# Designing a minibinder against a Weeksellaceae Orf172 domain protein

The binder covers a mostly helical surface, where aromatic and aliphatic side chains lie among histidines, amides and charged groups. This surface belongs to a bacteriophage T5 Orf172 DNA-binding domain-containing protein from Weeksellaceae.

Target sequence: MEKKLLEFIEYHKIDKYDIIDANGQSISDIKDDMKKNDILFAYNTTPCGNAGHTIRDRHSHCIVCNTAHIAFMKRTKETGYVYIAGSIIKNYIKVGMTTEDPEKRIGKLNSRKVGNTNDWVVIKAVKCDYANQVEIGIQQQLLKYKVDGDIYDGDTESSEIYRCKYDKANDIFESYLEEKEVIRKDNKSYLVNPEKYNNFRNLANPKYF

Starting binder, 71 residues: MSEEEREELREELYMLIRFIRRNPKGLKNKSEDFREAIKFLEKEAKNDDSDIEALFEKAFEFFEAMREARQ

In silico complex, binder last:
Amino acid sequence: MEKKLLEFIEYHKIDKYDIIDANGQSISDIKDDMKKNDILFAYNTTPCGNAGHTIRDRHSHCIVCNTAHIAFMKRTKETGYVYIAGSIIKNYIKVGMTTEDPEKRIGKLNSRKVGNTNDWVVIKAVKCDYANQVEIGIQQQLLKYKVDGDIYDGDTESSEIYRCKYDKANDIFESYLEEKEVIRKDNKSYLVNPEKYNNFRNLANPKYF
Amino acid sequence: MSEEEREELREELYMLIRFIRRNPKGLKNKSEDFREAIKFLEKEAKNDDSDIEALFEKAFEFFEAMREARQ
Repeated sequence: MEKKLLEFIEYHKIDKYDIIDANGQSISDIKDDMKKNDILFAYNTTPCGNAGHTIRDRHSHCIVCNTAHIAFMKRTKETGYVYIAGSIIKNYIKVGMTTEDPEKRIGKLNSRKVGNTNDWVVIKAVKCDYANQVEIGIQQQLLKYKVDGDIYDGDTESSEIYRCKYDKANDIFESYLEEKEVIRKDNKSYLVNPEKYNNFRNLANPKYF
Repeated sequence: MSEEEREELREELYMLIRFIRRNPKGLKNKSEDFREAIKFLEKEAKNDDSDIEALFEKAFEFFEAMREARQ
């Protein structure tokens, strides 16, 4: 591996397990193998059309010409906790994601009074790779229960709040992880009775049909 | 483009939009035109007839711009 290539990899903090030798091949030739082995980048590819660089992401973008593609690809793989939290005061369920301890995250939600309440409790959390994608996939299936909120109100996390029972959210959560074969790296149990969060109604919002 | 490739790119577009929304400066400090453009991209990502590659490229321009701002 050339010295300049190693310096580039080290400077941009590309994990050695996230990059592979393309052996002169194009990304289209190796993309299926990259996806199968969870590889984000390749070096020794066919040269890019702009400047002849030979380092690309899995979508064929030249990451020398535009290093923002490095940041995007790394963040898509981000490991974190996808969690379900509840508020009894509001009868709200929240589905979110965090790279920190979920209880620390919930403390921040309470101090900021997300959803105009301060009694959020984390009920369930699962650590996984691609946590942002998992979070989004679950939230898409809860959309019809979404609490109306201005996504520009200065509290973007309020857009991730739902008027449904815990069991409804949990069924969707578990079905999504099973369907997508998500690998669970950690499951956190909390000293909370989840049945307290089933006294809610599943209140579909017609705006999101 | 195959349906599988399109769905993969749609999912990445959703993530890209989510990353834009979660920038520390967020959408709070941006113009109304910018916020409406992001809403448009989010809506069109769900549209099966949209040019998903063009939507991704446009969203990526916003992601790039947001990264250049101090957090």

All structures and binding changes here are computed, not measured. Each variant mutates the parent, the best binder so far.

1. The binder's Arg18, in helix 1, contacts target Glu135, Ile136, Gln139 and Glu160; its Lys46, in helix 3, grazes target Gln140 and Leu143. Does p.Arg18Gln/p.Lys46Arg damage binding? It doesn't; predicted binding improves, making this the parent. Gln18 gives up both salt bridges but hydrogen-bonds to target Glu135, while Arg46 rests against target Leu143 and Tyr208. Either change could explain the gain.

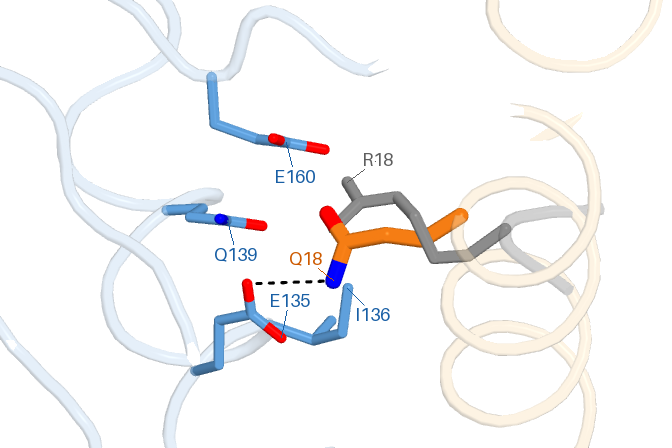
p.Arg18Gln, with the old side chain gray, the new one orange, and target Glu135, Ile136, Gln139 and Glu160 blue. The close-ups each come from a single predicted structure, whose polar contacts are dashed; the text goes by what most predictions agree on, which may be fewer bonds.

2. Binder Tyr14 touches target Ile136 and Gln140, while binder Phe19 (helix 1), Phe60 and Phe63 (helix 4) surround target Phe72. Is p.Tyr14Phe/p.Phe19Arg/p.Phe60Tyr/p.Phe63Val better, worse or equivalent? A far worse binder, by prediction. No reliable pose emerges, so damage to the aromatic cluster is only a guess.

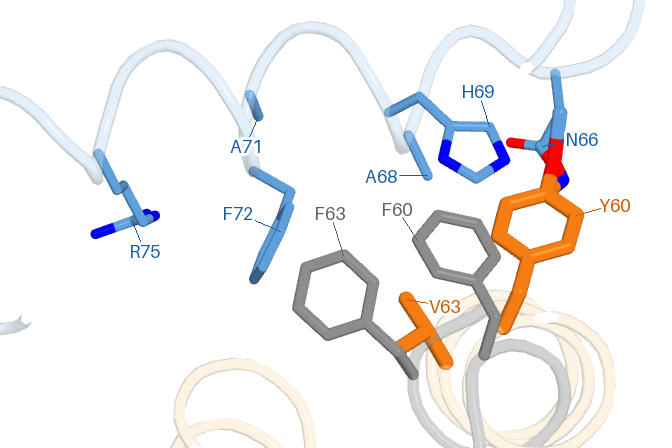
p.Phe60Tyr/p.Phe63Val near target Ala68, His69 and Phe72.

3. Binder Phe56 and Phe63 meet target Phe72 from helix 4, and the following loop's Arg67 touches target Ala68 and Ala71. Is p.Phe56Leu/p.Phe63Leu/p.Arg67Thr better than the parent, worse or the same? Better, as modelled, and it becomes the parent. The binder shifts: Leu56 skims target His59, Leu63 meets target Ala68 and His69, and Thr67 keeps target Ala68. Smaller side chains may let helix 1 settle, as its Met15 now reaches target Phe72.

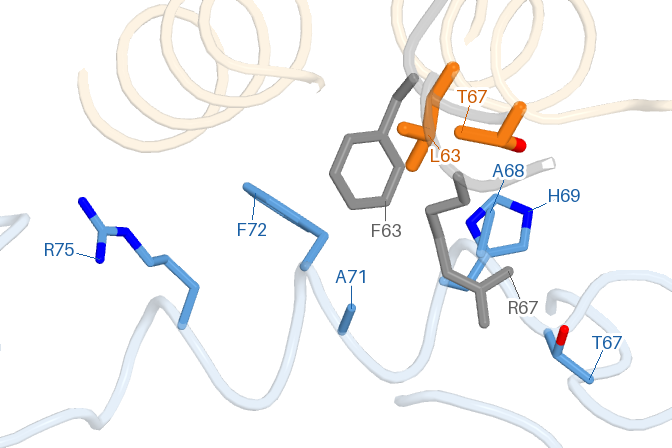
p.Phe63Leu/p.Arg67Thr beside target Ala68, His69, Ala71 and Phe72.

4. Binder Glu12 and Glu64 hydrogen-bond to target His59 and His69 respectively; binder Phe19 covers target Phe72, and binder Arg21 lies near target Lys146. Does p.Glu12Asp/p.Phe19Met/p.Arg21Trp/p.Glu64Pro bind more strongly or weakly? Much more weakly, in the prediction. Met19 keeps its neighbors and Trp21 finds target Ser158, but both histidine bonds disappear as the binder moves. Proline may also distort helix 4.

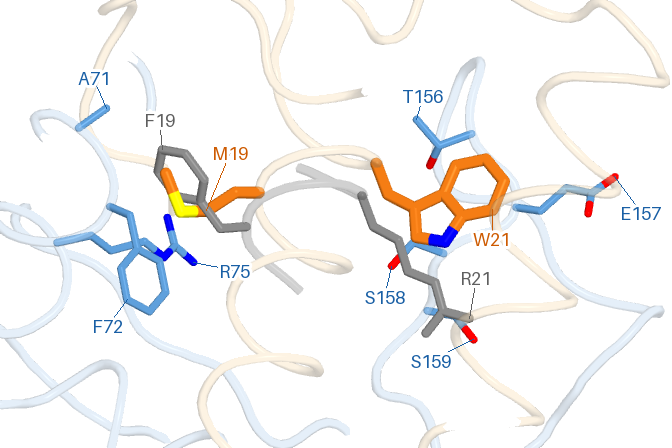
p.Phe19Met/p.Arg21Trp with target Phe72, Arg75 and Ser158.

5. In binder helix 1, Leu13 has no lasting target partner, while Tyr14 lies against target Ile136 and Gln140. Is p.Leu13Ile/p.Tyr14Leu harmful or helpful? Neither; the computed effect is roughly neutral, and the parent stays. Ile13 remains uninvolved and Leu14 covers the same pair, suggesting that this contact needs no aromatic ring.

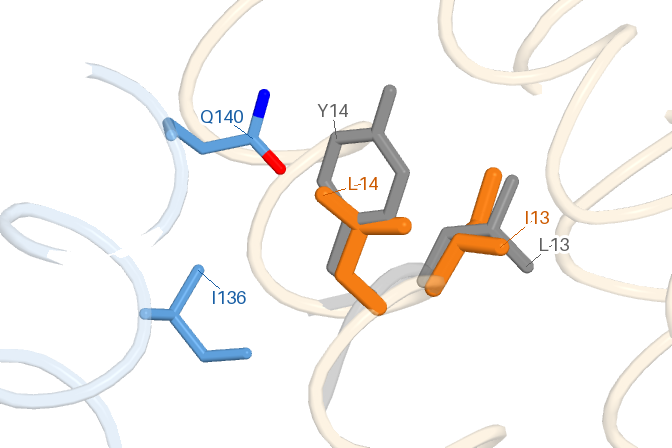
p.Leu13Ile/p.Tyr14Leu with target Ile136 and Gln140.

6. Binder Gln18 hydrogen-bonds to target Asn132 and Gln139, and binder Leu63 sits on target Ala68 and His69. What's the verdict on p.Gln18Leu/p.Leu63Ala? Unfavorable: much weaker predicted binding. Leu18 touches target Ile136, and Ala63 touches target Phe72. Leucine cannot replace the amide's hydrogen bonds, and alanine fills less space; either could be costly.

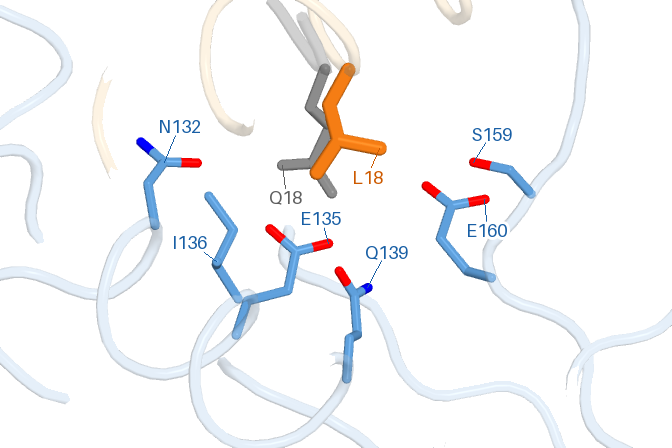
p.Gln18Leu among target Asn132, Ile136 and Gln139.

7. Binder Glu12 bonds to target His59, binder Arg22 (helix 1) pairs with target Glu135 and Glu160, and binder Leu63 meets target Ala68 and His69. Does p.Glu12Met/p.Arg22Asn/p.Leu63Trp damage binding? It does; modelled binding suffers greatly. Met12 retains packing without the hydrogen bond, Asn22 loses the salt bridges, and Trp63 makes only glancing contact. Tryptophan's bulk may drive the accompanying shift in pose.

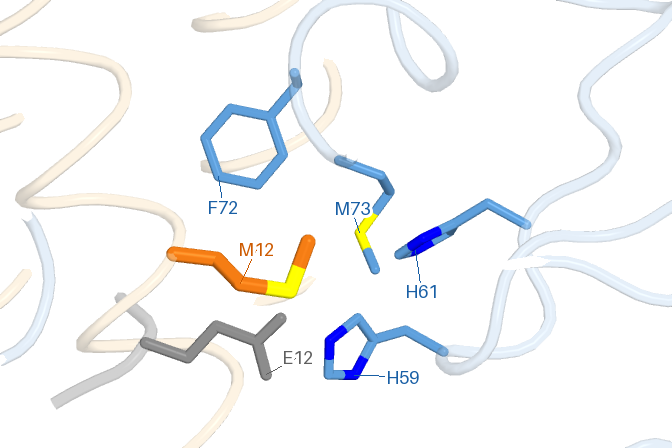
p.Glu12Met beside target His59 and Phe72.

8. The binder's Arg22 and Leu63 hold those same contacts, and its terminal Gln71 brushes target Cys65. Is p.Arg22Ser/p.Leu63Ile/p.Gln71Asn a better, worse or equivalent binder? Worse, by prediction. Ser22 forms no salt bridges, Ile63 keeps only target His69, and Asn71 has no stable partner. Lost polar reach at 22 or a poorer fit of beta-branched isoleucine may be responsible.

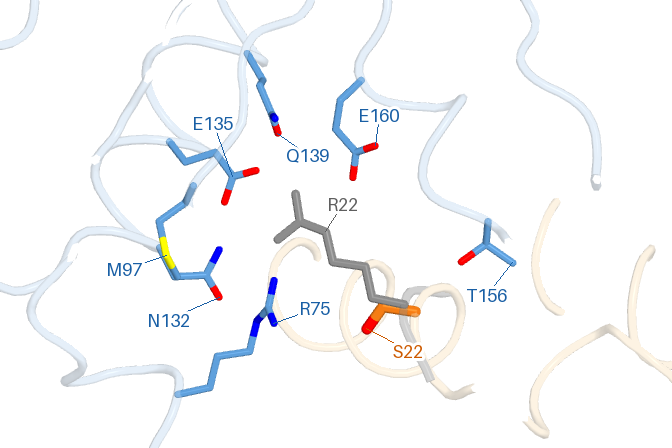
p.Arg22Ser near target Arg75, Glu135, Thr156 and Glu160.

9. Binder Glu11, Glu12 and Glu57 hydrogen-bond to target Gln133, His59 and His61 respectively, while binder Phe19 covers target Ala71, Phe72 and Arg75. Is p.Glu11Ile/p.Glu12Arg/p.Phe19Gln/p.Glu57Arg better, worse or the same? Far worse, as computed. In a shifted pose, all three bonds vanish, though Ile11 and Arg12 still touch the target. Gln19 keeps only target Arg75, so lost hydrophobic cover probably contributes.

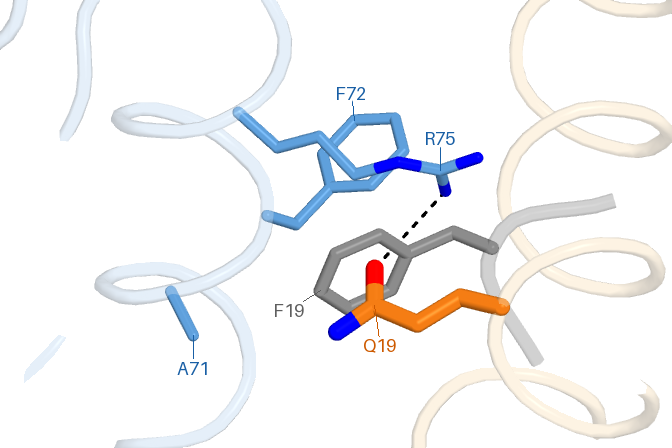
p.Phe19Gln with target Ala71, Phe72 and Arg75.

10. The binder's Glu12 and Gln18 supply hydrogen bonds, its Gly26 (helix 2) has no regular contact, and its Phe60 nestles among target His59, His61, His69 and Phe72. Is p.Glu12Leu/p.Gln18Tyr/p.Gly26Tyr/p.Phe60Gln stronger or weaker? Much weaker, as predicted binding goes. The binder repositions: Leu12 only packs, Tyr18 turns to target Ile136 and Gln140, and Tyr26 stays free. Gln60 retains just target His61, plausibly leaving an aromatic site underfilled.

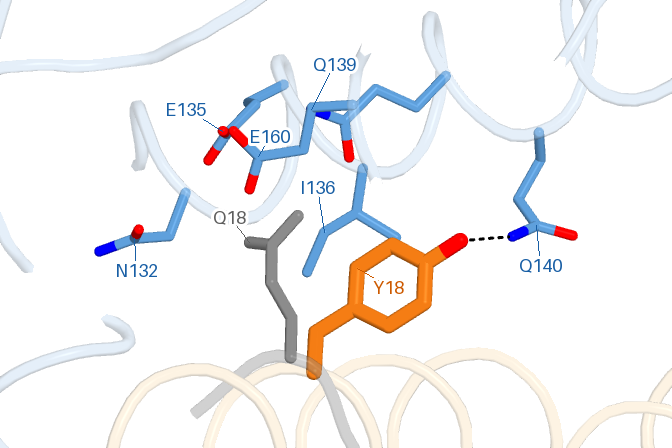
p.Gln18Tyr among target Asn132, Ile136, Gln139 and Gln140.

11. Binder Arg22 pairs with the target's glutamates, while binder Phe60 and Leu63 share target His69. Is p.Arg22Ser/p.Phe60Leu/p.Leu63Lys harmful or helpful? Very harmful to the predicted complex. The binder cannot be placed with confidence, so contacts offer no explanation, though lysine may suit a nonpolar contact poorly.

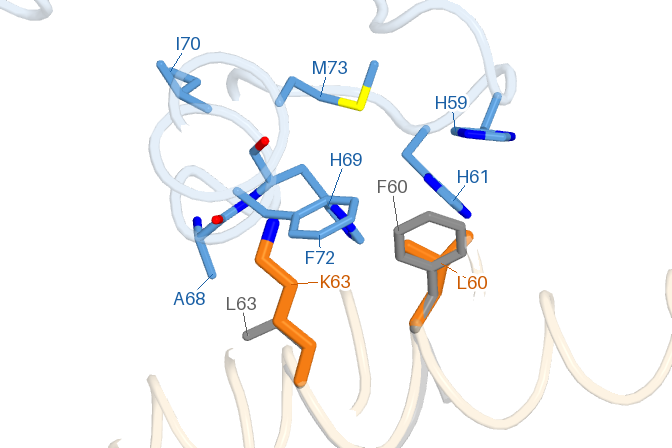
p.Phe60Leu/p.Leu63Lys, laid onto the parent's pose, near target His59, Ala68, His69 and Phe72.

12. Binder Glu64 touches target Asn66 and hydrogen-bonds to target His69; binder Thr67 leans on target Ala68. What's the verdict on p.Glu64Phe/p.Thr67Val? Unfavorable: weaker binding is expected. Phe64 keeps target Asn66 but loses the histidine, and Val67 makes only faint contact. This edge seems to prefer polar side chains.

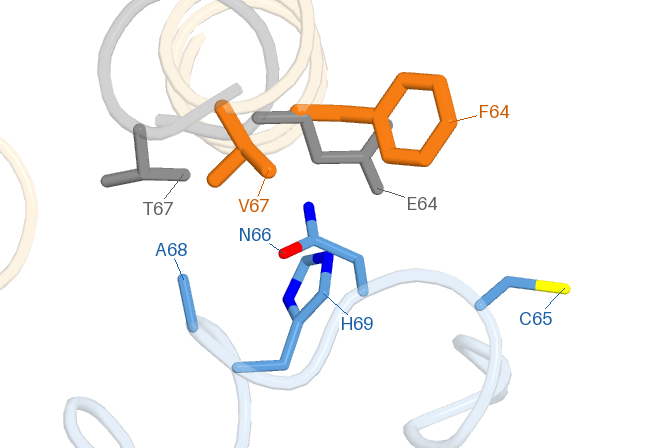
p.Glu64Phe/p.Thr67Val beside target Asn66, Ala68 and His69.

13. The binder's Tyr14 and Leu63 provide packing, its Gln71 grazes target Cys65, and its salt-bridging Arg22 lies close to target Arg75. Does p.Tyr14His/p.Arg22Gln/p.Leu63Met/p.Gln71Ser damage binding? It doesn't; predicted binding is stable, and the parent stays. His14 and Met63 preserve the packing, His14 bonds to target Gln140, and Ser71 is unengaged. Gln22 hydrogen-bonds to target Arg75, so relief from repulsion may offset the lost salt bridges.

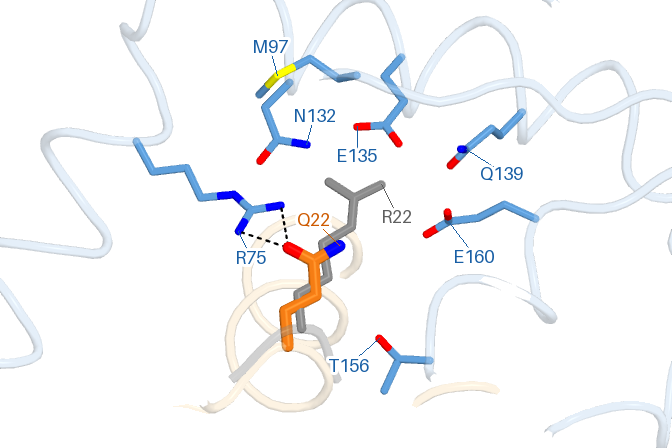
p.Arg22Gln near target Arg75, Glu135 and Glu160.

14. Binder Glu11 (helix 1) hydrogen-bonds to target Gln133, and binder Glu42 (helix 3) pairs with target Lys146. Is p.Glu11Ile/p.Glu42Gln better, worse or equivalent? Equivalent, as modelled, so neither mutation is kept. Gln42 loses the salt bridge, but Ile11 lies against target Gln133 and Ile136, perhaps compensating.

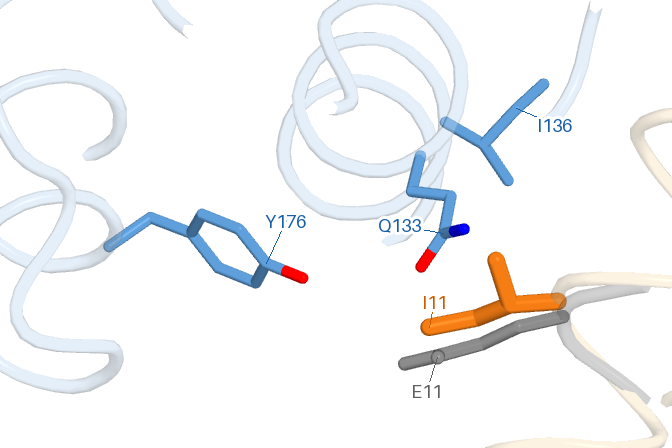
p.Glu11Ile with target Gln133, Ile136 and Tyr176.

15. Binder Glu64 touches target Asn66 and bonds to target His69, whereas binder Leu9 (helix 1), Ala65 and Met66 (helix 4) lack consistent target contacts. Is p.Leu9Val/p.Glu64Asp/p.Ala65Glu/p.Met66Ile better, worse or the same? Better, by prediction, and it becomes the parent. Asp64 hydrogen-bonds to both target residues, suggesting that the shorter acid fits well. The other three remain off the interface, though they could help indirectly.

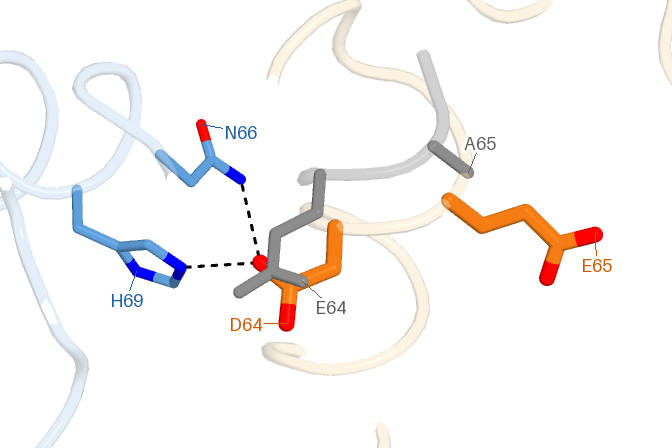
p.Glu64Asp/p.Ala65Glu near target Asn66 and His69.

16. Binder Gln18 now bonds to target Asn132, Glu135 and Glu160; binder Arg35 (helix 3) skims target Tyr152, and binder Leu63 meets target Ala68. Is p.Gln18Glu/p.Arg35Ile/p.Leu63Pro stronger or weaker? Far weaker in computed binding. Ile35 settles on target Tyr152 in an altered pose, but Glu18 faces the like charge of target Glu160, and Pro63 hardly reaches target Ala68. Repulsion and a disturbed helix 4 are both plausible causes.

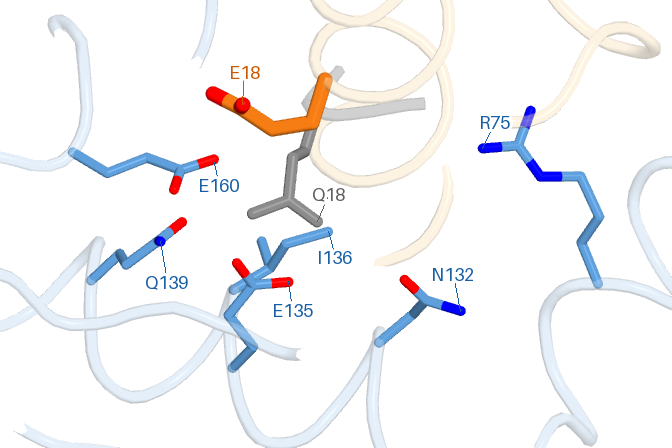
p.Gln18Glu among target Asn132, Glu135, Ile136 and Glu160.

The best design is variant 15, which also carries the mutations of variants 1 and 3. It has a confidently modelled interface and is predicted to bind far better than the start.

Final sequence: MSEEEREEVREELYMLIQFIRRNPKGLKNKSEDFREAIKFLEKEARNDDSDIEALLEKAFEFLDEITEARQ

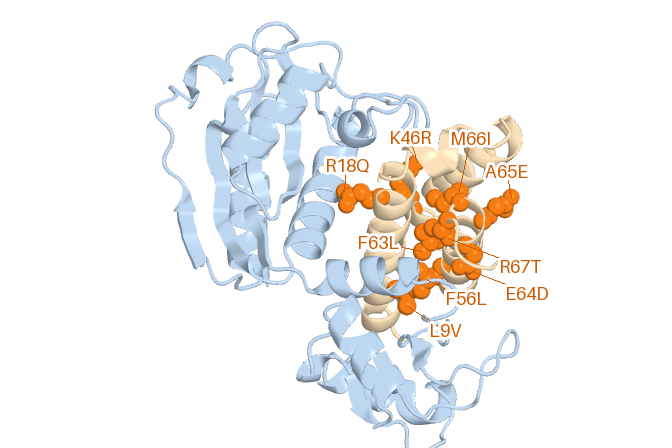
The final complex, with the target pale blue, the binder pale orange, and side chains that differ from the start as orange spheres.

The predictions favor a hydrophobic center, with binder Met15, Leu16, Phe19 and Phe60 gathered around target Phe72. Beside it, binder position 63 suits leucine or possibly methionine. They also favor polar partners around that center: binder Glu12 for target His59, a neutral amide at binder position 18 for target Asn132, Glu135 and Glu160, and the short binder residues Asp64 and Thr67 near target Asn66. Binder position 22 appears to need a long polar side chain, arginine or glutamine, while binder Arg46 adds packing on target Leu143 and Tyr208. Binder positions 11 and 14 are more forgiving.

In the binder, the predictions discourage replacing Glu12, Phe19 or Phe60, putting an acidic or hydrophobic residue at 18, choosing a tiny, very bulky, charged or beta-branched residue at 63, and placing proline in helix 4. Because every variant combines mutations, these preferences remain inferences.